# An antibody Fv against a Halococcus PemK family protein

A tryptophan on a β-strand marks this site on a PemK family protein from Halococcus, with a tyrosine on another strand and arginine-bearing loops around it. The binder is an antibody Fv with a heavy chain (HC) and a light chain (LC). Every structure and every gain or loss in binding described here comes from calculation, not experiment.

Target sequence: MTERPFKRGAVVWGLDPFKSAEAAEPERPFLVLSNETHPFADRQFAGVALSTTRRDDALALDPDDWAAGGLPRRSYAYPWLLVTRDHADVASVYGRLHPAVVDTVLDRLVGYLSASDADDG

Starting design: VH: EVQLLESGGRLVQPGGSLTLSCAASGFTFSDYSMSWLRQAPGKGLEWVSGIFPYGSTTYYAASVKGRFTISRDNSKNTLYLQMNSLTADDTAVYYCAKDLSPDTPLFYFAYWGQGTLVTVSS VL: DIQMTQSPSTLSASVGDRVNITCRASQSVYKALAWYQQKPGKAPKFLMYKGSTLHTGVPSRFSGSGSGTEFTLTISSLQPDDFATYYCQHDGVNTATFGQGTKVEIK

Predicted complex (target, then binder):
């Protein structure tokens, strides 16, 4: 859990490539979704960002959703905020979500990326 | 002004138990992560335990896991450390520390109390 | 977990000297590193975080640099108040750890 490479279900704190270098906190939490079959699994992971800001379609993470650890404030997974990050950009690890929670986040992400009726029509 | 005041340190025998308290003021206690740290005489600093404000999530150094329990009472602005099965290796000054910011989940020990001495000796 | 190793363990210096203290992490911590100053009989004083961001009230002669596995605390011109022991600290939530300390003594 605390060692690279970080595995599916880990929640990590690392550099956010979308925040300015002048941000008070340029890091943010990410949920690791990728597994060992990722072609660059030893260097990179794919995942989604987390936030303390509630938004529609975000998945709230309650204490029972964690297999280990937690975050210091109530947090939300943003299934639409897909990222790829280098393991070396991770400053810390907070724990791991239960596999069922990870699957729920992944299902929502896949739903946003899959073909829709509008695309077929 | 941030103030942290530890209490409860005393001489105890090996195998004994002790509860430390830390009274906090000058900030919204319930918003911040808090930690206990210690320093054995003539030795370096060691983080002992931490607690998040949300979910009461707790963390422990390997040397104390299973023996020590951190807790907080937000209505009393007080942090606690229950110490059981004490050994001579637990002899130290114990410090209460407040994290730097409610918005970062990293433990940066920005403010420290004066410490309270725990001595474990026959 | 992650080990923090400081060098040197002890450093002798004179007022006005430039002092460098090194902290090495056993694996990358990116910039999640803080520095503390401690005088005998006193609680540690928080100096800086994120490798280089000074805490309020810390004199500008203190600076920090580095990322990844190697970090340096620099005192550009040592003052009498700076003779103390310095600690680096990595914050991993499950692995908050300190270096062993560097004592800065008068030459």
């Amino acid at each position: 859990m605390t060692e690279r490479p970080f595995k599916r279900g880990a929640v990590v704190w690392g550099l956010d490539p979308f925040k300015s270098a002048e941000a008070a906190e340029p890091e943010r939490p990410f949920l690791v979704l990728s597994n060992e079959t990722h072609p660059f699994a030893d260097r990179q992971f794919a995942g989604v960002a987390l936030s303390t800001t509630r938004r529609d379609d975000a998945l709230a993470l309650d204490p029972d959703d964690w297999a280990a650890g937690g975050l210091p404030r109530r947090s939300y997974a943003y299934p639409w905020l897909l990222v790829t990050r280098d393991h070396a950009d991770v400053a810390s690890v907070y724990g791991r979500l239960h596999p069922a929670v990870v699957d729920t986040v992944l299902d929502r992400l896949v739903g946003y990326l899959s073909a829709s009726d509008a695309d077929d029509g | 002004e941030v103030q942290l005041l530890e209490s409860g340190g005393r001489l105890v025998q090996p195998g004994g138990s002790l509860t430390l308290s830390c009274a906090a003021s000058g900030f919204t206690f319930s918003d911040y992560s808090m930690s206990w740290l210690r320093q054995a005489p003539g030795k370096g600093l060691e983080w002992v335990s931490g607690i998040f404000p949300y979910g009461s999530t707790t963390y422990y150094a390997a040397s104390v896991k299973g023996r020590f329990t951190i807790s907080r009472d937000n209505s009393k602005n007080t942090l606690y450390l229950q110490m059981n099965s004490l050994t001579a290796d637990d002899t130290a000054v114990y410090y209460c520390a407040k994290d730097l910011s409610p918005d970062t989940p990293l433990f940066y020990f920005a403010y420290w109390g004066q410490g309270t001495l725990v001595t474990v000796s026959s | 977990d992650i080990q923090m190793t400081q060098s040197p363990s002890t450093l002798s210096a004179s007022v006005g000297d430039r002092v460098n203290i090194t902290c090495r992490a056993s694996q990358s911590v990116y910039k999640a590193l803080a520095w503390y100053q401690q005088k005998p009989g006193k609680a540690p004083k928080f100096l800086m975080y994120k490798g280089s961001t000074l805490h309020t009230g810390v004199p500008s002669r203190f600076s920090g640099s580095g990322s990844g596995t190697e970090f340096t605390l620099t005192i550009s011109s040592l003052q009498p108040d700076d003779f103390a022991t310095y600690y680096c600290q990595h914050d991993g939530v499950n692995t908050a750890t300190f270096g062993q300390g560097t004592k800065v003594e008068i030459k």

Numbering runs sequentially along each chain, without an antibody scheme. Initially, CDR-H2 lies against the target's G69–R74 loop, CDR-H3 covers target W13 and Y94, and CDR-L1 reaches target R4, L15 and A88–A91. Each mutant is built on the running best and compared with it.

## The CDR-L3 edge

Q: What does LC D91L do to the starting design?

A: It is predicted to improve binding, and becomes the running best. The aspartate only grazes target A91 and S92, and the leucine only S92, so direct contacts do not explain the gain. A hydrophobic side chain may support the CDR-L3 loop better than a charged one.

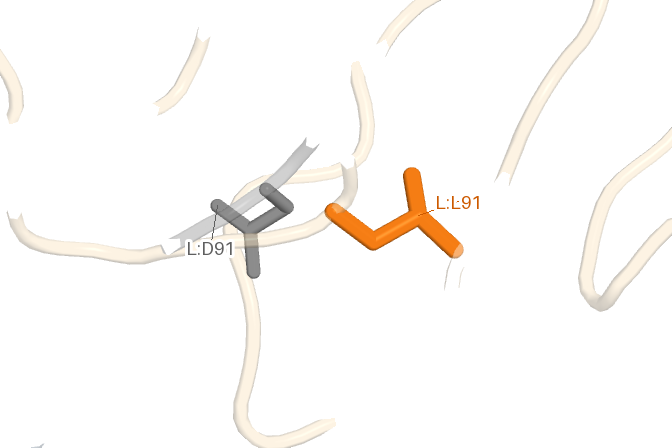
LC D91L, with the old side chain gray and the new one orange; target residues, blue in these close-ups, are too distant to appear here. The close-ups each come from a single predicted structure, whose polar contacts are dashed; the text goes by what most predictions agree on, which may be fewer bonds.

Q: How does LC L91T compare?

A: The calculation disfavors it, so leucine stays. Threonine makes no lasting target contact. Farther away, HC T57 leaves target G69, and HC Y59 loses its hydrogen bonds to the backbone of target G70 and Y94. Leucine's greater nonpolar bulk may help position the two chains.

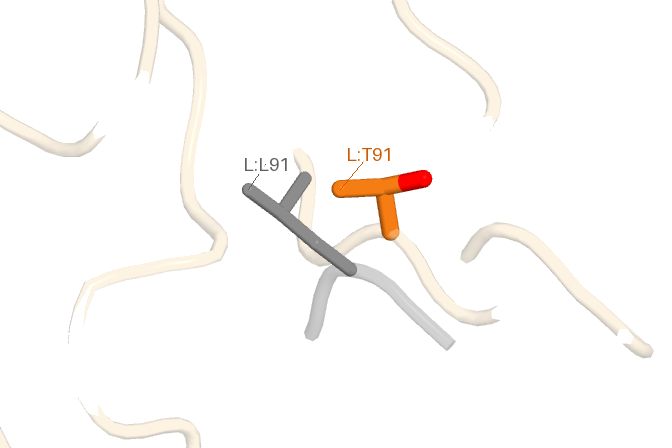
LC L91T, with no target residue near enough to draw.

## The heavy-chain loops and their light-chain neighbors

Q: What happens with HC Y59F in CDR-H2?

A: It is predicted to be harmless but no real help, and tyrosine is retained. Without the hydroxyl, the hydrogen bonds to the backbone of target G70 and Y94 disappear, while the ring rests against target G69. That packing may offset the loss.

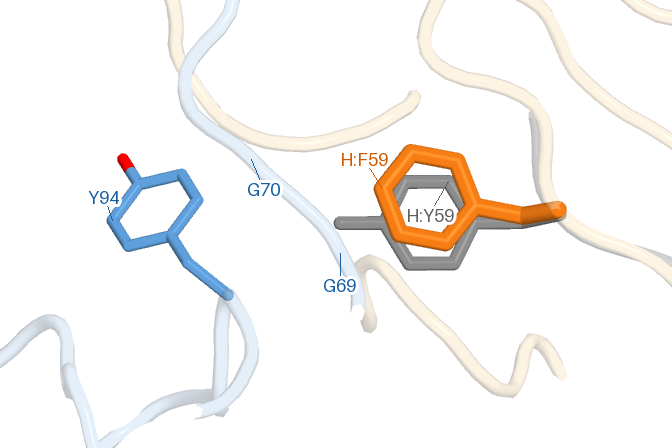
HC Y59F beside target G69, G70 and Y94.

Q: What is the effect of HC P105D in CDR-H3?

A: It is predicted to stabilize the complex greatly, and joins the running best. Proline packs against target W13 and Y94. Aspartate keeps the W13 contact and a backbone hydrogen bond to Y94, and adds a salt bridge with target R73. The backbones of HC P102, D103 and T104 now hydrogen-bond to R73 too, although HC D103 gives up its own salt bridge and LC K50 loses its bond to target A24. The likely benefit is a loop that surrounds the positive arginine with a carboxylate and backbone oxygens.

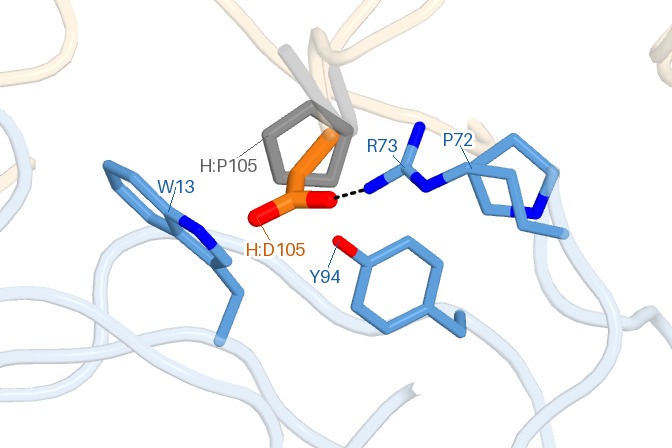
HC P105D among target W13, P72, R73 and Y94.

Q: How does HC Y54L fare together with LC L91N?

A: The pair is computed to be highly unfavorable and is dropped. HC Y54 had lain against target P63, R73 and R74, while LC L91 skimmed target S92. The mutant has no reliable modelled pose, so its contacts are unknown. Losing either the broad ring or the nonpolar leucine could be responsible.

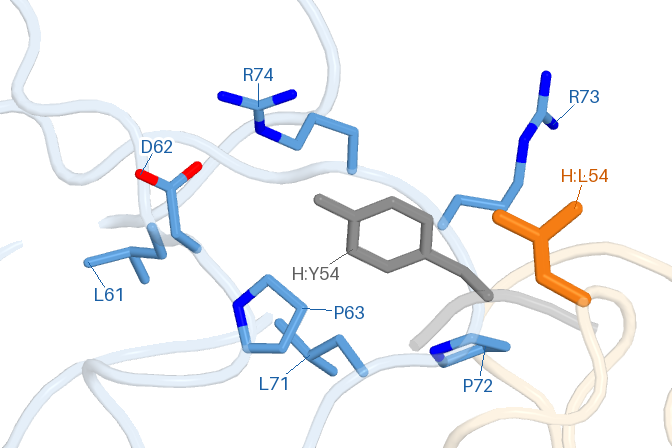
HC Y54L with target L61–P63 and L71–R74.

Q: What about HC F52R with LC G92L?

A: These changes are predicted to impair binding severely, and neither is kept. HC F52 had nestled against target G70, L71, P72 and Y94, and LC G92 lay just within reach of target S92. No trustworthy pose emerges. Arginine may be too polar for that patch, or leucine too bulky for the glycine's place.

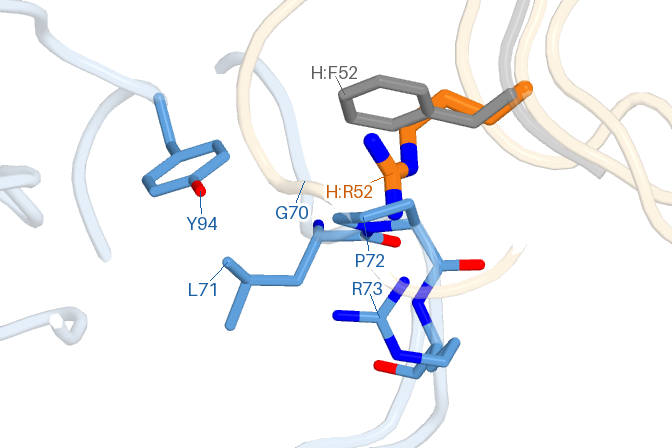
HC F52R near target G70–R73 and Y94, with the mutant laid onto the earlier design's pose.

Q: What follows from HC Y54F/D105V?

A: The calculation strongly disfavors the mutant, and the running best stands. Phenylalanine preserves the packing on target P63, R73 and R74 and adds a backbone hydrogen bond with P72. Valine still touches target W13, but the salt bridge to R73 and the bond to Y94 vanish, as do the bonds from HC D103 and T104 to R73. This points toward the missing aspartate, though neither change is tested alone.

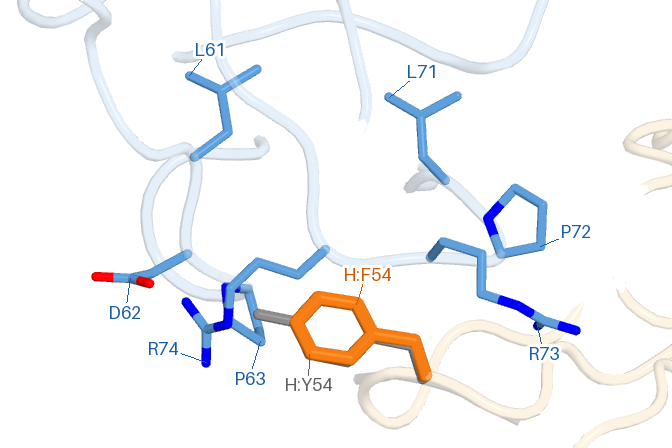
HC Y54F with target P63, P72, R73, R74 and their neighbors.

Q: What does HC T104S do alongside LC N94D?

A: The combination is predicted to be helpful, and both changes are carried forward. Serine keeps threonine's backbone hydrogen bond to target R73. LC N94 only brushed target M1, T2 and V93, whereas aspartate settles against V93. HC Y59 also gains packing on target Y94, while LC Y30 leaves target A91. A closer fit around target V93 and Y94 may explain the gain, but the credit cannot be divided.

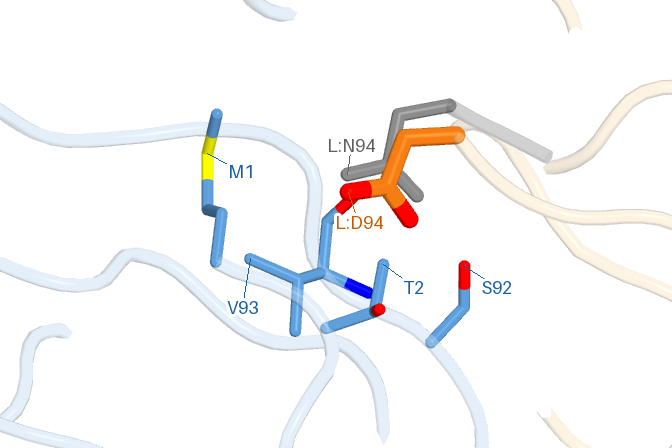
LC N94D near target M1, T2, S92 and V93.

## CDR-L1

Q: How does LC S28V/Y30K perform?

A: It is predicted to destabilize the complex and is set aside. Serine had hydrogen-bonded to target R4 and A88; valine holds no stable contact. Tyrosine had spread over target W13, L15, E27 and D89 and hydrogen-bonded to E27, while lysine offers only a salt bridge to D89. LC K50 also shifts from target W13 and E27 to A24 and E25. The new charge pairs apparently fail to replace the lost packing and hydrogen bonds.

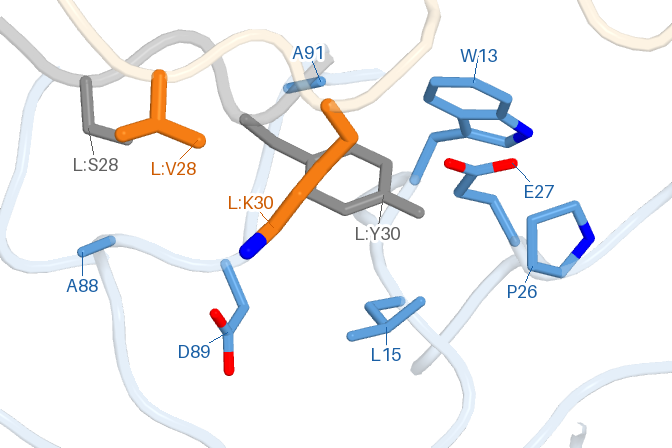
LC S28V/Y30K with target residues including W13, L15, E27, A88 and D89.

## CDR-H3 and CDR-H2

Q: What is the result of HC P102L/D105W?

A: It is predicted to be very harmful and is not adopted. Both original residues had engaged target R73, proline through its backbone and aspartate through its charge. The mutant cannot be placed with confidence. Tryptophan cannot form the salt bridge and may crowd the site, while leucine may loosen the loop.

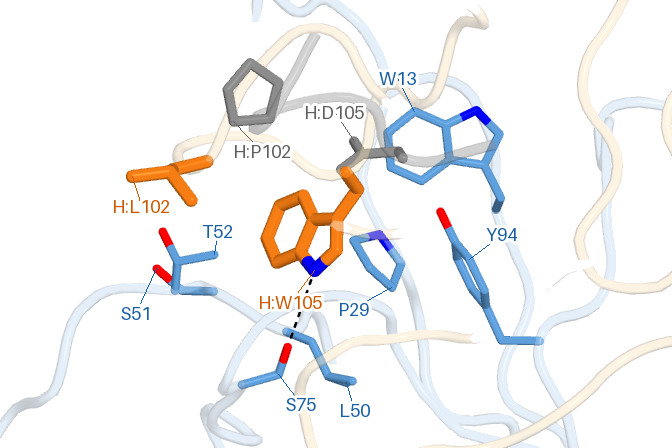
HC P102L/D105W with target W13, P29, L50–T52, S75 and Y94.

Q: And HC P53T/Y59F?

A: Binding is predicted to be greatly impaired, so the running best is unchanged. Proline had packed against target P72, which threonine hardly reaches. Phenylalanine keeps target G69 but loses the packing on Y94 and the hydrogen bonds to G70 and Y94. LC Y30 and D94 lose contacts as well. Since HC Y59F alone was neutral, suspicion falls on losing the rigid proline, though that earlier test used a different background.

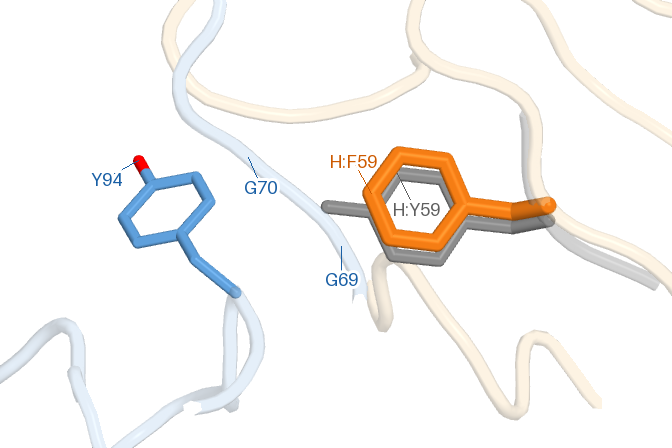
HC Y59F beside target G69, G70 and Y94.

## CDR-L3 and CDR-L1

Q: What happens with LC L91D/D94N, which restores the starting residues?

A: The pair is computed to be strongly unfavorable and is discarded. LC L91 had only grazed target A91, and LC D94 had packed on target V93. No dependable pose remains, even with HC D105 present, suggesting that the heavy chain needs support from CDR-L3.

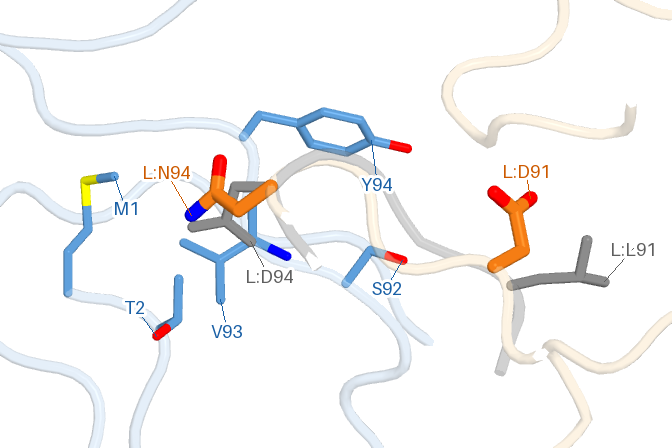
LC L91D/D94N near target M1, T2 and S92–Y94.

Q: What does LC T95N do?

A: It is computed to be about neutral, and threonine stays. Asparagine turns a faint contact with target T2 into packing, while LC D94 moves from target V93 to M1. These contacts at the target's probably mobile N-terminus seem an even trade.

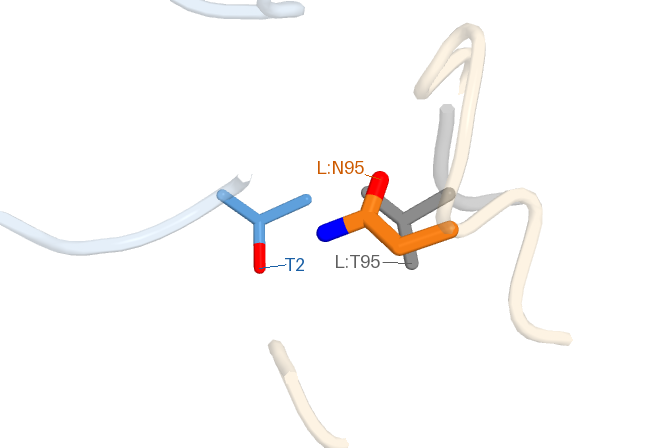
LC T95N beside target T2.

Q: How does LC V29E fare?

A: It is predicted to destabilize the complex substantially and is not kept. Valine scarcely contacts target A91, while glutamate forms a salt bridge with target R4. However, LC S28 loses its hydrogen bonds to R4 and A88, and HC Y59 its packing on target Y94. Valine probably braces CDR-L1 from within, a role poorly suited to a charged side chain.

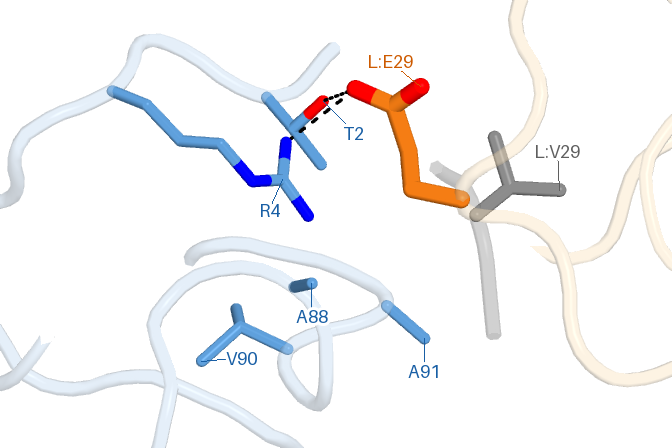
LC V29E with target T2, R4, A88, V90 and A91.

## What the target wants

The best design overall carries HC T104S/P105D and LC D91L/N94D. It is predicted to bind far better than the start, with a confidently modelled interface.

Final design: VH: EVQLLESGGRLVQPGGSLTLSCAASGFTFSDYSMSWLRQAPGKGLEWVSGIFPYGSTTYYAASVKGRFTISRDNSKNTLYLQMNSLTADDTAVYYCAKDLSPDSDLFYFAYWGQGTLVTVSS VL: DIQMTQSPSTLSASVGDRVNITCRASQSVYKALAWYQQKPGKAPKFLMYKGSTLHTGVPSRFSGSGSGTEFTLTISSLQPDDFATYYCQHLGVDTATFGQGTKVEIK

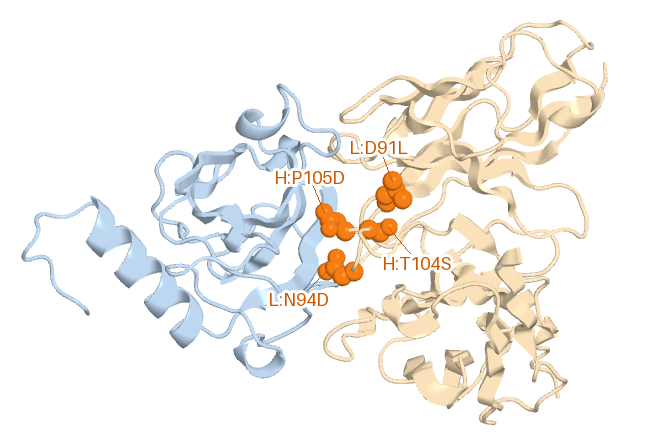
The final complex, target pale blue and binder pale orange, with side chains that differ from the start as orange spheres.

Above all, the predictions favor aspartate at HC 105, pairing with target R73 while the HC 102–104 backbone holds the same arginine. They favor leucine at LC 91 despite its scant contact, and HC S104 together with LC D94.

Mostly on the evidence of paired changes, they also favor keeping aromatic rings at HC 52 and 54 and proline at HC 53 against the target loop around P72. In CDR-L1, the preferred set is a small polar serine at LC 28, a nonpolar valine at LC 29 and a tyrosine at LC 30 covering target W13, L15 and E27. HC Y59F and LC T95N are each tolerated alone.

The calculations argue against nonpolar replacements for HC D105, polar residues at LC 91, and salt bridges in CDR-L1 that come at the cost of existing packing and hydrogen bonds.